# Recognition of a PepSY domain-containing protein by a helical minibinder

The target is a PepSY domain-containing protein from Pseudomonadota, and the sequence used here may represent one domain of it. The site spans helices, loops and strands, and presents aliphatic side chains, charged groups and exposed backbone.

Target sequence: MVLACVIGWAPPGHADGGGDQRRAREAVLAGEIRPLGEILQRVQPQLGGEVIATELEREHGRWVYEFKVLRPDGRLVEWYVDARDGSVLKTEVKKGKR

Starting minibinder, 68 residues: ESERIYKAFQSRLFRIELIFLRSPRRALRLIRRLRRDLRRAAPRMDPLDYRAMRREAEEAYRLIRRAA

Computed backbone of the complex, before any changes:
Amino acid sequence: MVLACVIGWAPPGHADGGGDQRRAREAVLAGEIRPLGEILQRVQPQLGGEVIATELEREHGRWVYEFKVLRPDGRLVEWYVDARDGSVLKTEVKKGKR
Amino acid sequence: ESERIYKAFQSRLFRIELIFLRSPRRALRLIRRLRRDLRRAAPRMDPLDYRAMRREAEEAYRLIRRAA
Repeated sequence: MVLACVIGWAPPGHADGGGDQRRAREAVLAGEIRPLGEILQRVQPQLGGEVIATELEREHGRWVYEFKVLRPDGRLVEWYVDARDGSVLKTEVKKGKR
Repeated sequence: ESERIYKAFQSRLFRIELIFLRSPRRALRLIRRLRRDLRRAAPRMDPLDYRAMRREAEEAYRLIRRAA
């Protein structure tokens, strides 16, 4: 859990520099990053599995939620969703955990 | 430091929003506790970090409260 957490992770994300942290805070306050729950409600019907982890990342000028979705058949699918409007940007299928 | 505290709260908030998908009432109890803990942590946070996390937590709270 902690680990991950998501660690402080996300934001620093991979940060290209300290400016990304401030930019993230300002984006939240400006309403440019929508709440995770709102985005999840929008995409939940498409996911086909249980969301087991979430990260917020900045990818080349864009704020992106990454969802790890565990499907009933054991496959893990990562969804990348625009944090501003909920558009699905990409999905990647990973091997199931064994 | 302030960034570490922010990230810890953000991680906790995301977990609450995942719990919300299955149990709105449990999420409601957890988000109320998170908001209290955040207020107590405020003196140790930069104002920008605190305001942003407070906004995120409040938005999640409103969503959860409506569903619970």

None of these binders has been made or assayed; structures and outcomes alike are computed.

In the starting model, the binder's first helix lies against target residues Leu36, Gly37, Leu40, Val51 and Thr54. Its third helix crosses the target's Arg25, Val28, Leu29 and Pro35. Each round edits the best design so far, called the baseline, and is judged against it. Residues belong to the binder unless assigned to the target.

## Round 1: Leu21 to Asn

Asparagine in place of Leu21, on the first helix, is predicted to strongly disfavor binding. Leucine rests against target Leu40, whereas the variant cannot be placed reliably on the target. A polar amide is probably a poor partner for this hydrocarbon surface. Leucine stays.

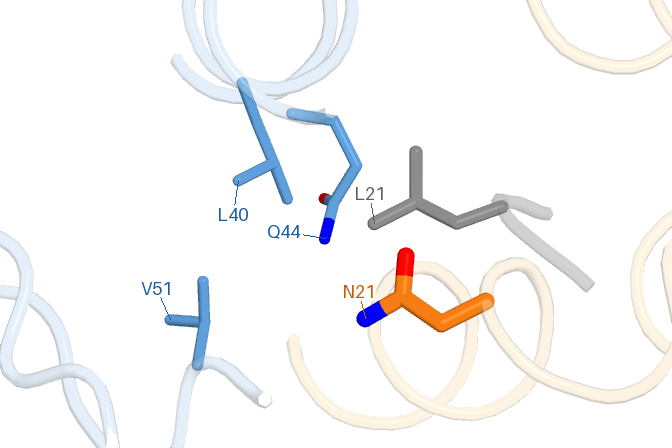
Asparagine (orange) in place of Leu21 (gray), with target Leu40, Gln44 and Val51 in blue. In every panel, a dashed line is a polar contact in that particular model; only those that persist from model to model count as bonds in the text.

## Round 2: Glu17 to Asn, Arg22 to Leu, Ala52 to Val

If we introduce asparagine in place of Glu17, leucine in place of Arg22 and valine in place of Ala52, we see much looser predicted binding. In the baseline, Glu17 hydrogen-bonds to the backbone of target Gly37, Arg22 grazes target Glu50, and Ala52 sits against target Arg25 and Val28.

The variant has no dependable bound arrangement. Asparagine may be too short to reach the backbone, or valine too bulky, but their effects cannot be separated. The baseline stands.

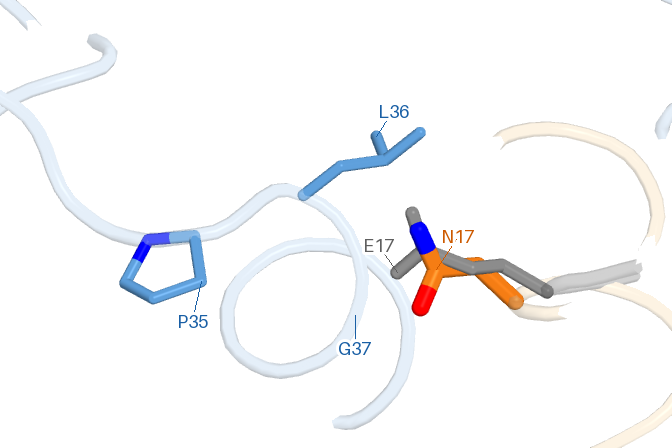
Asparagine in place of Glu17, with target Pro35, Leu36 and Gly37.

## Round 3: Phe14 to Trp

Relative to the baseline, tryptophan in place of Phe14 raises predicted affinity. Phenylalanine, on the first helix, contacts target Leu36 and Thr54. Tryptophan keeps these partners and extends to target Glu55, Leu56 and Tyr65, while elsewhere Arg55 settles against target Leu29. The larger indole ring plausibly covers this patch of helix and strand more fully. The edit is carried forward.

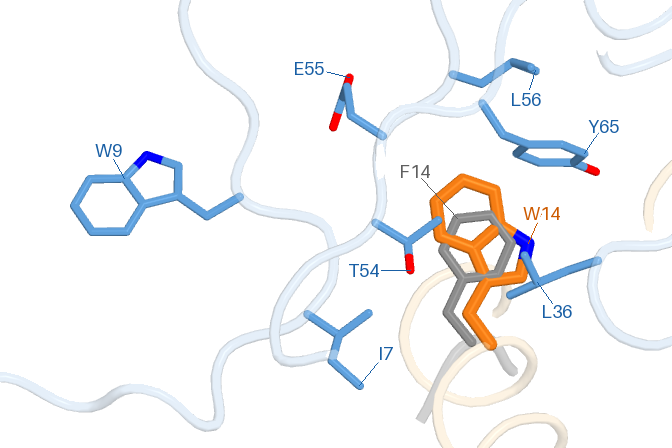
Tryptophan in place of Phe14, with target residues including Leu36, Thr54, Glu55, Leu56 and Tyr65.

## Round 4: Glu17 to His, Arg55 to Trp, Glu56 to Phe

The variant with histidine in place of Glu17, tryptophan in place of Arg55 and phenylalanine in place of Glu56 is predicted to be a worse binder than the baseline. His17 keeps the hydrogen bond to target Gly37 but loses packing there. Trp55 leaves target Leu29 for target Val28 and Pro35, and Phe56 meets target Val28 as glutamate does.

Asp46 gains a salt bridge to target Arg22, but Trp14 loses target Glu55 and Leu18 loses target Leu40. The new rings may together alter how the helices sit. None is kept.

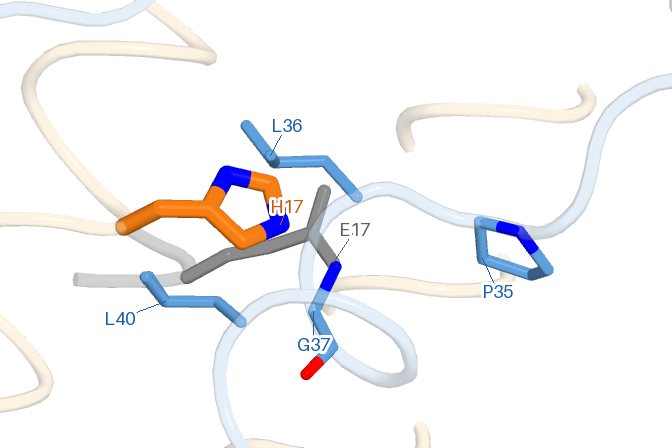
Histidine in place of Glu17, with target Pro35, Leu36, Gly37 and Leu40.

## Round 5: Lys7 to Ser, Glu17 to Phe

If the binder takes on serine in place of Lys7 and phenylalanine in place of Glu17, its engagement is expected to be severely impaired. Lys7 has no lasting contact in the baseline, so suspicion falls on position 17, where a phenyl ring cannot hydrogen-bond to target Gly37. No trustworthy complex emerges to confirm this, and both edits are dropped.

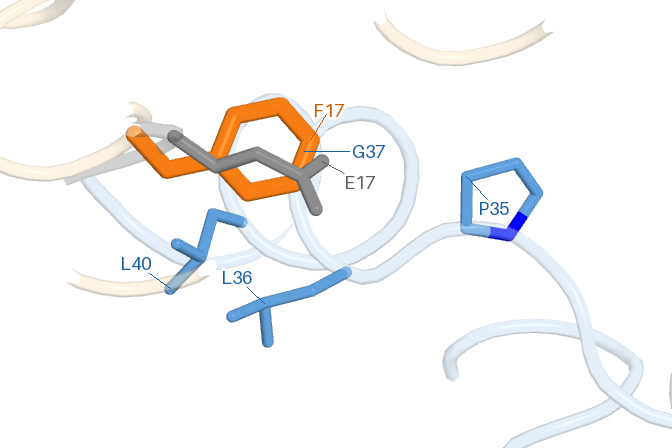
Phenylalanine in place of Glu17, overlaid on the baseline pose, with target Pro35, Leu36, Gly37 and Leu40.

## Round 6: Tyr6 to Gln, Ser11 to Trp, Glu59 to Met

Glutamine in place of Tyr6, tryptophan in place of Ser11 and methionine in place of Glu59 together strongly disfavor modelled binding. In the baseline, Tyr6 lies against target Arg25, Glu59 meets target Pro35, and Ser11 has no regular partner. The variant's placement is uncertain. Removing an aromatic face from the arginine or adding bulk at position 11 could be responsible. The baseline is unchanged.

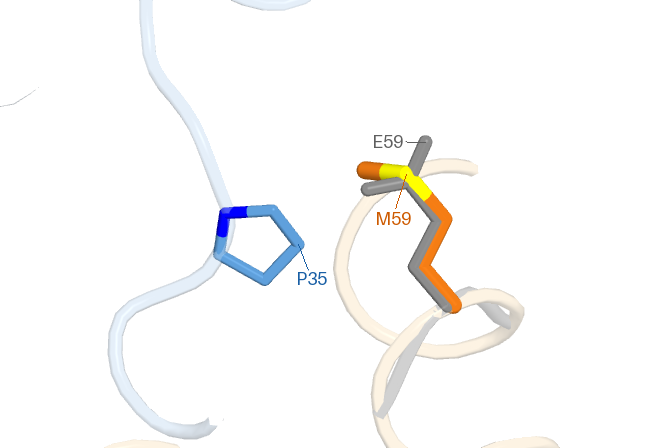
Methionine in place of Glu59, overlaid on the baseline pose, with target Pro35.

## Round 7: Phe20 to Met

If we introduce methionine in place of Phe20, we see tighter predicted binding. Phenylalanine touches target Gln41, and methionine reaches target Gly37 as well. Glycine leaves a shallow space on a helix surface, which a flexible chain may follow better than a rigid ring. Met20 joins the baseline.

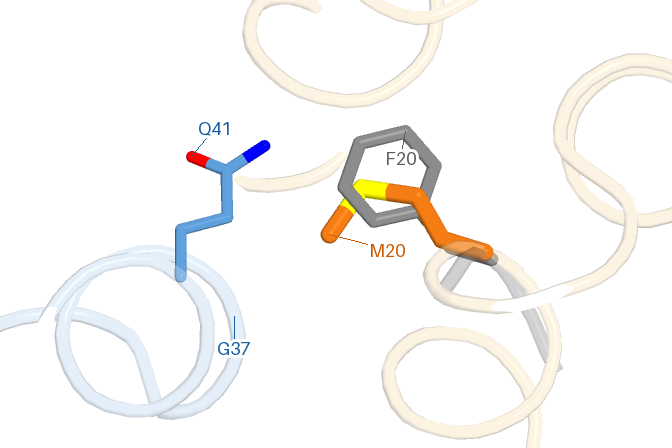
Methionine in place of Phe20, with target Gly37 and Gln41.

## Round 8: Arg55 to Leu

Leucine in place of Arg55 keeps predicted affinity at about the baseline level. From the third helix, either side chain lies against target Val28 and Leu29, but only arginine hydrogen-bonds to the backbone of the latter. That bond apparently adds little, or leucine's hydrophobic contact compensates for it. Arginine is retained.

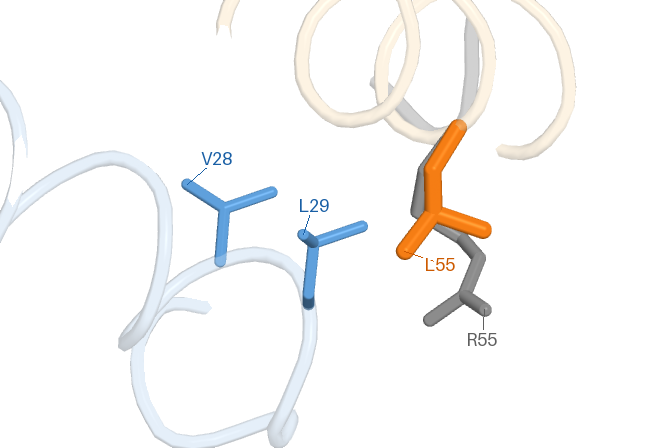
Leucine in place of Arg55, with target Val28 and Leu29.

## Round 9: Glu59 to Asp

The variant with aspartate in place of Glu59 is computed to be about as good a binder as the baseline. Both acids touch target Pro35, suggesting that this loop contact tolerates a shorter side chain of the same charge. Glutamate stays.

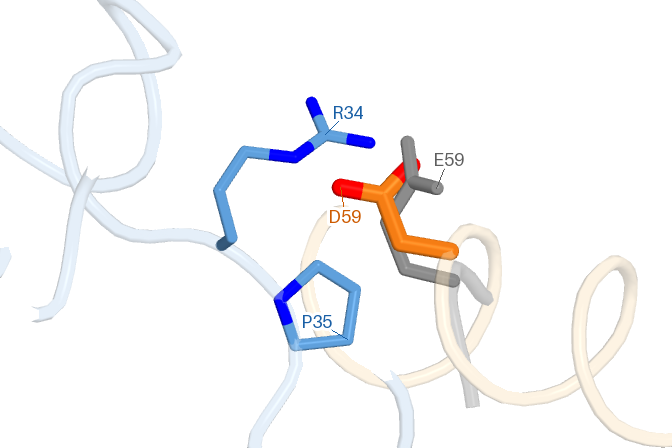
Aspartate in place of Glu59, with target Arg34 and Pro35.

## Round 10: Trp14 to Phe, Arg55 to Leu, Leu63 to Phe

If the binder takes on phenylalanine in place of Trp14, leucine in place of Arg55 and phenylalanine in place of Leu63, its predicted engagement is greatly impaired. Phe14 keeps tryptophan's partners, Leu55 gives up the hydrogen bond to target Leu29, and Phe63 exchanges target Glu38 for target Gln41.

The binder also shifts. Glu17 loses its packing against target Gly37 and a baseline hydrogen bond to the backbone of target Leu36, while Leu18 parts from target Leu40. Since Leu55 alone is neutral, one or both phenylalanines are the likelier cause. All three edits are discarded.

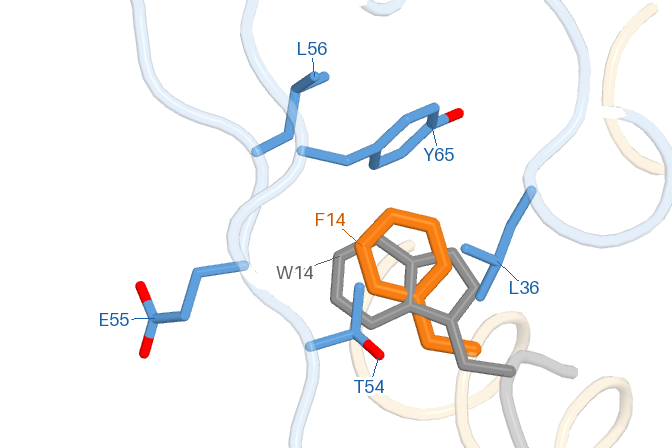
Phenylalanine in place of Trp14, with target Leu36, Thr54, Glu55, Leu56 and Tyr65.

## Round 11: Glu3 to Asp, Leu18 to Trp, Ala52 to Trp

Aspartate in place of Glu3, with tryptophan in place of both Leu18 and Ala52, is predicted to heavily disfavor binding. In the baseline, Glu3 touches target Gln21, Leu18 meets target Leu40 and Val51, and Ala52 fits against target Arg25 and Val28. The variant finds no convincing fit. Crowding is a reasonable inference, particularly where an indole must occupy the space of a methyl group. The baseline stands.

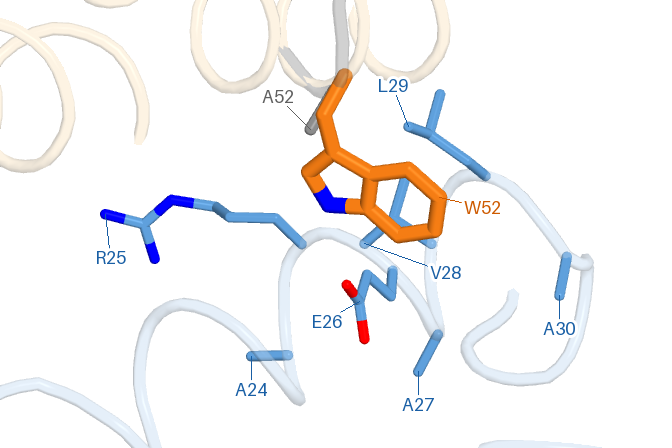
Tryptophan in place of Ala52, overlaid on the baseline pose, with target Ala24 through Ala30.

## Round 12: Glu3 to Thr, Leu18 to Thr

If we introduce threonine in place of both Glu3 and Leu18, we see tighter computed binding. Thr3 turns a simple contact with target Gln21 into a hydrogen bond. Thr18 only brushes target Leu40 and Val51, which leucine contacts more fully. Leu21 gains target Gln41, although Glu17 loses its bond to target Leu36.

The new hydrogen bond may help, or a smaller residue at position 18 may let the first helix settle differently. Both edits are carried forward.

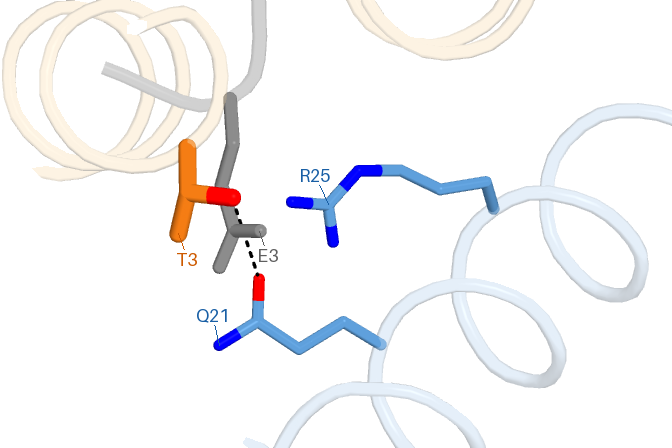
Threonine in place of Glu3, with target Gln21 and Arg25.

## Round 13: Glu17 to Gln, Arg22 to Ser, Arg51 to Gln

Against the baseline, glutamine in place of Glu17, serine in place of Arg22 and glutamine in place of Arg51 raise predicted affinity. Gln17 keeps the bond to target Gly37 and trades packing against target Leu36 for a hydrogen bond to its backbone. Position 22 has no stable contact before or after. Gln51 touches target Leu29 as arginine does, and Arg55 gains packing there.

Glutamine has glutamate's reach but can donate as well as accept hydrogen bonds, which may suit exposed backbone. Its contribution is not isolated, however, and all three edits enter the baseline.

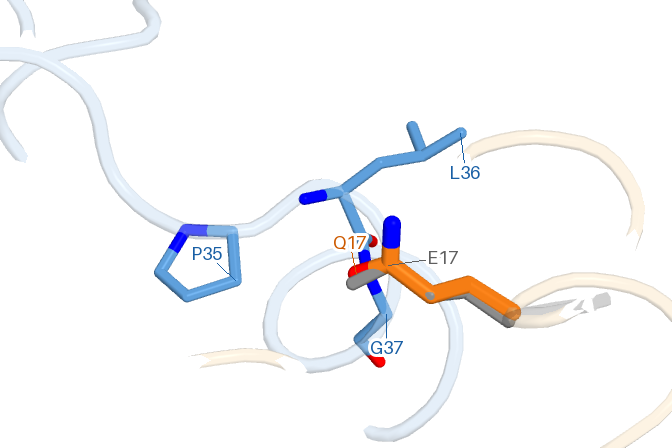
Glutamine in place of Glu17, with target Pro35, Leu36 and Gly37.

## Round 14: Tyr6 to Arg, Gln17 to Thr

The variant with arginine in place of Tyr6 and threonine in place of Gln17 is predicted to be a far worse binder than the baseline. Its position on the target is unresolved. Arg6 would bring a like charge to tyrosine's place beside target Arg25, and threonine is probably too short to reproduce glutamine's bonds to target Leu36 and Gly37. Neither edit is kept.

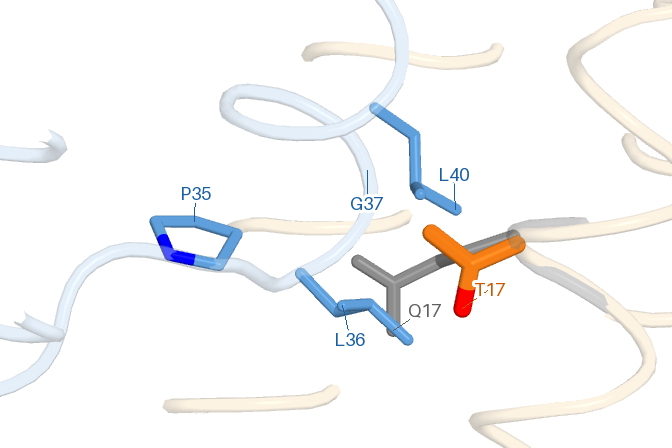
Threonine in place of Gln17, with target Pro35, Leu36, Gly37 and Leu40.

## Round 15: Leu63 to Phe

If the binder takes on phenylalanine in place of Leu63, its engagement is expected to be sharply impaired. The ring, near the end of the third helix, keeps leucine's contacts with target Gly37 and Glu38 and adds target Gln41. Met20 and Leu21 both lose that same glutamine, so the ring appears to displace the first helix from a shared partner. This edit may also account for part of the loss in round 10. Leucine stays.

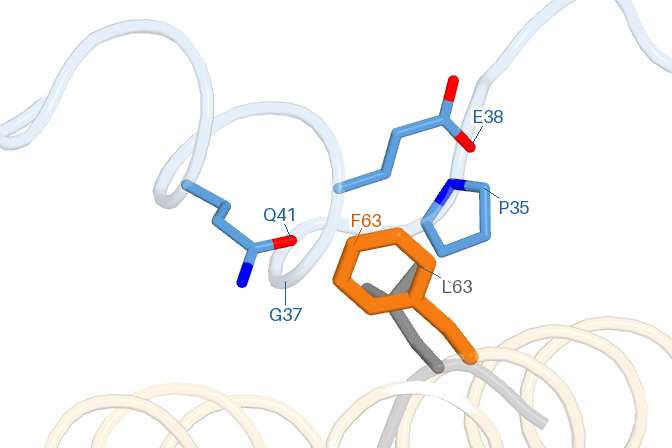
Phenylalanine in place of Leu63, with target Pro35, Gly37, Glu38 and Gln41.

## Round 16: Asp49 to Gln, Glu56 to Arg, Ala67 to Gly

Glutamine in place of Asp49, arginine in place of Glu56 and glycine in place of Ala67, all within the third helix, strongly disfavor predicted binding. In the baseline, Asp49 forms a salt bridge with target Arg25, Glu56 leans on target Val28, and Ala67 skims target Gln41. The variant yields no reliable complex. Loss of the salt bridge is a plausible cause, though the charge reversal and glycine's low helix propensity may contribute. The edits are dropped.

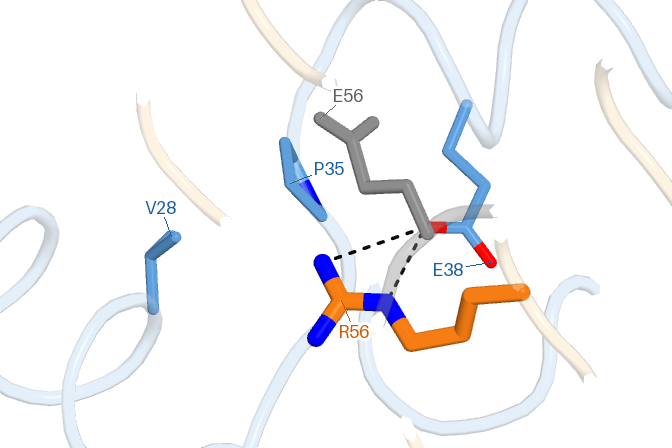
Arginine in place of Glu56, with target Val28, Pro35 and Glu38.

## The resulting design and the target's preferences

The best design is that of round 13, which is predicted to bind far better than the start and has a confidently modelled interface. It carries Thr3, Trp14, Gln17, Thr18, Met20, Ser22 and Gln51.

Final sequence: ESTRIYKAFQSRLWRIQTIMLSSPRRALRLIRRLRRDLRRAAPRMDPLDYQAMRREAEEAYRLIRRAA

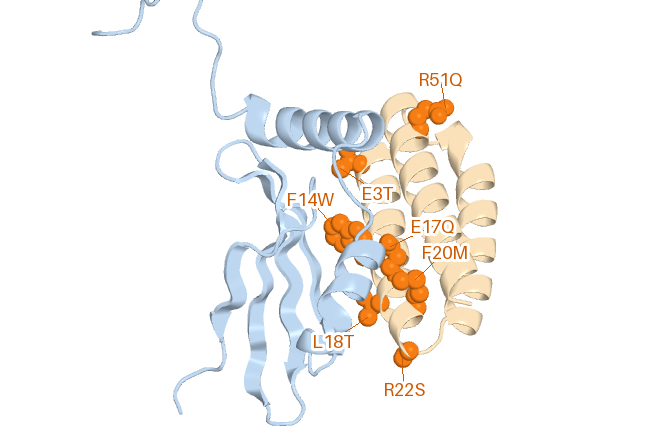
The final complex, with the target pale blue, the binder pale orange and the side chains that differ from the start as orange spheres.

On the first helix, the predictions favor tryptophan at position 14 over target Leu36 and the neighboring strands, flexible methionine at 20 beside target Gly37, and hydrophobic leucine at 21 against target Leu40. Single edits support each choice. Grouped edits suggest glutamine at 17 for bonding to the target backbone, an aromatic ring at 6, and threonine at 3 and 18, although the Thr3 hydrogen bond is not among the final contacts.

On the third helix, the favored design keeps an acid at 49 and a small residue at 52 beside target Arg25, both inferred from grouped edits, and leucine at 63. Position 55 accepts arginine or leucine, and 59 accepts either acid.

The predictions argue most directly against asparagine at 21 and phenylalanine at 63. More tentatively, they discourage short or ring-bearing side chains at 17, added bulk at 18 and 52, and the removal of the aromatic or acidic partner of target Arg25.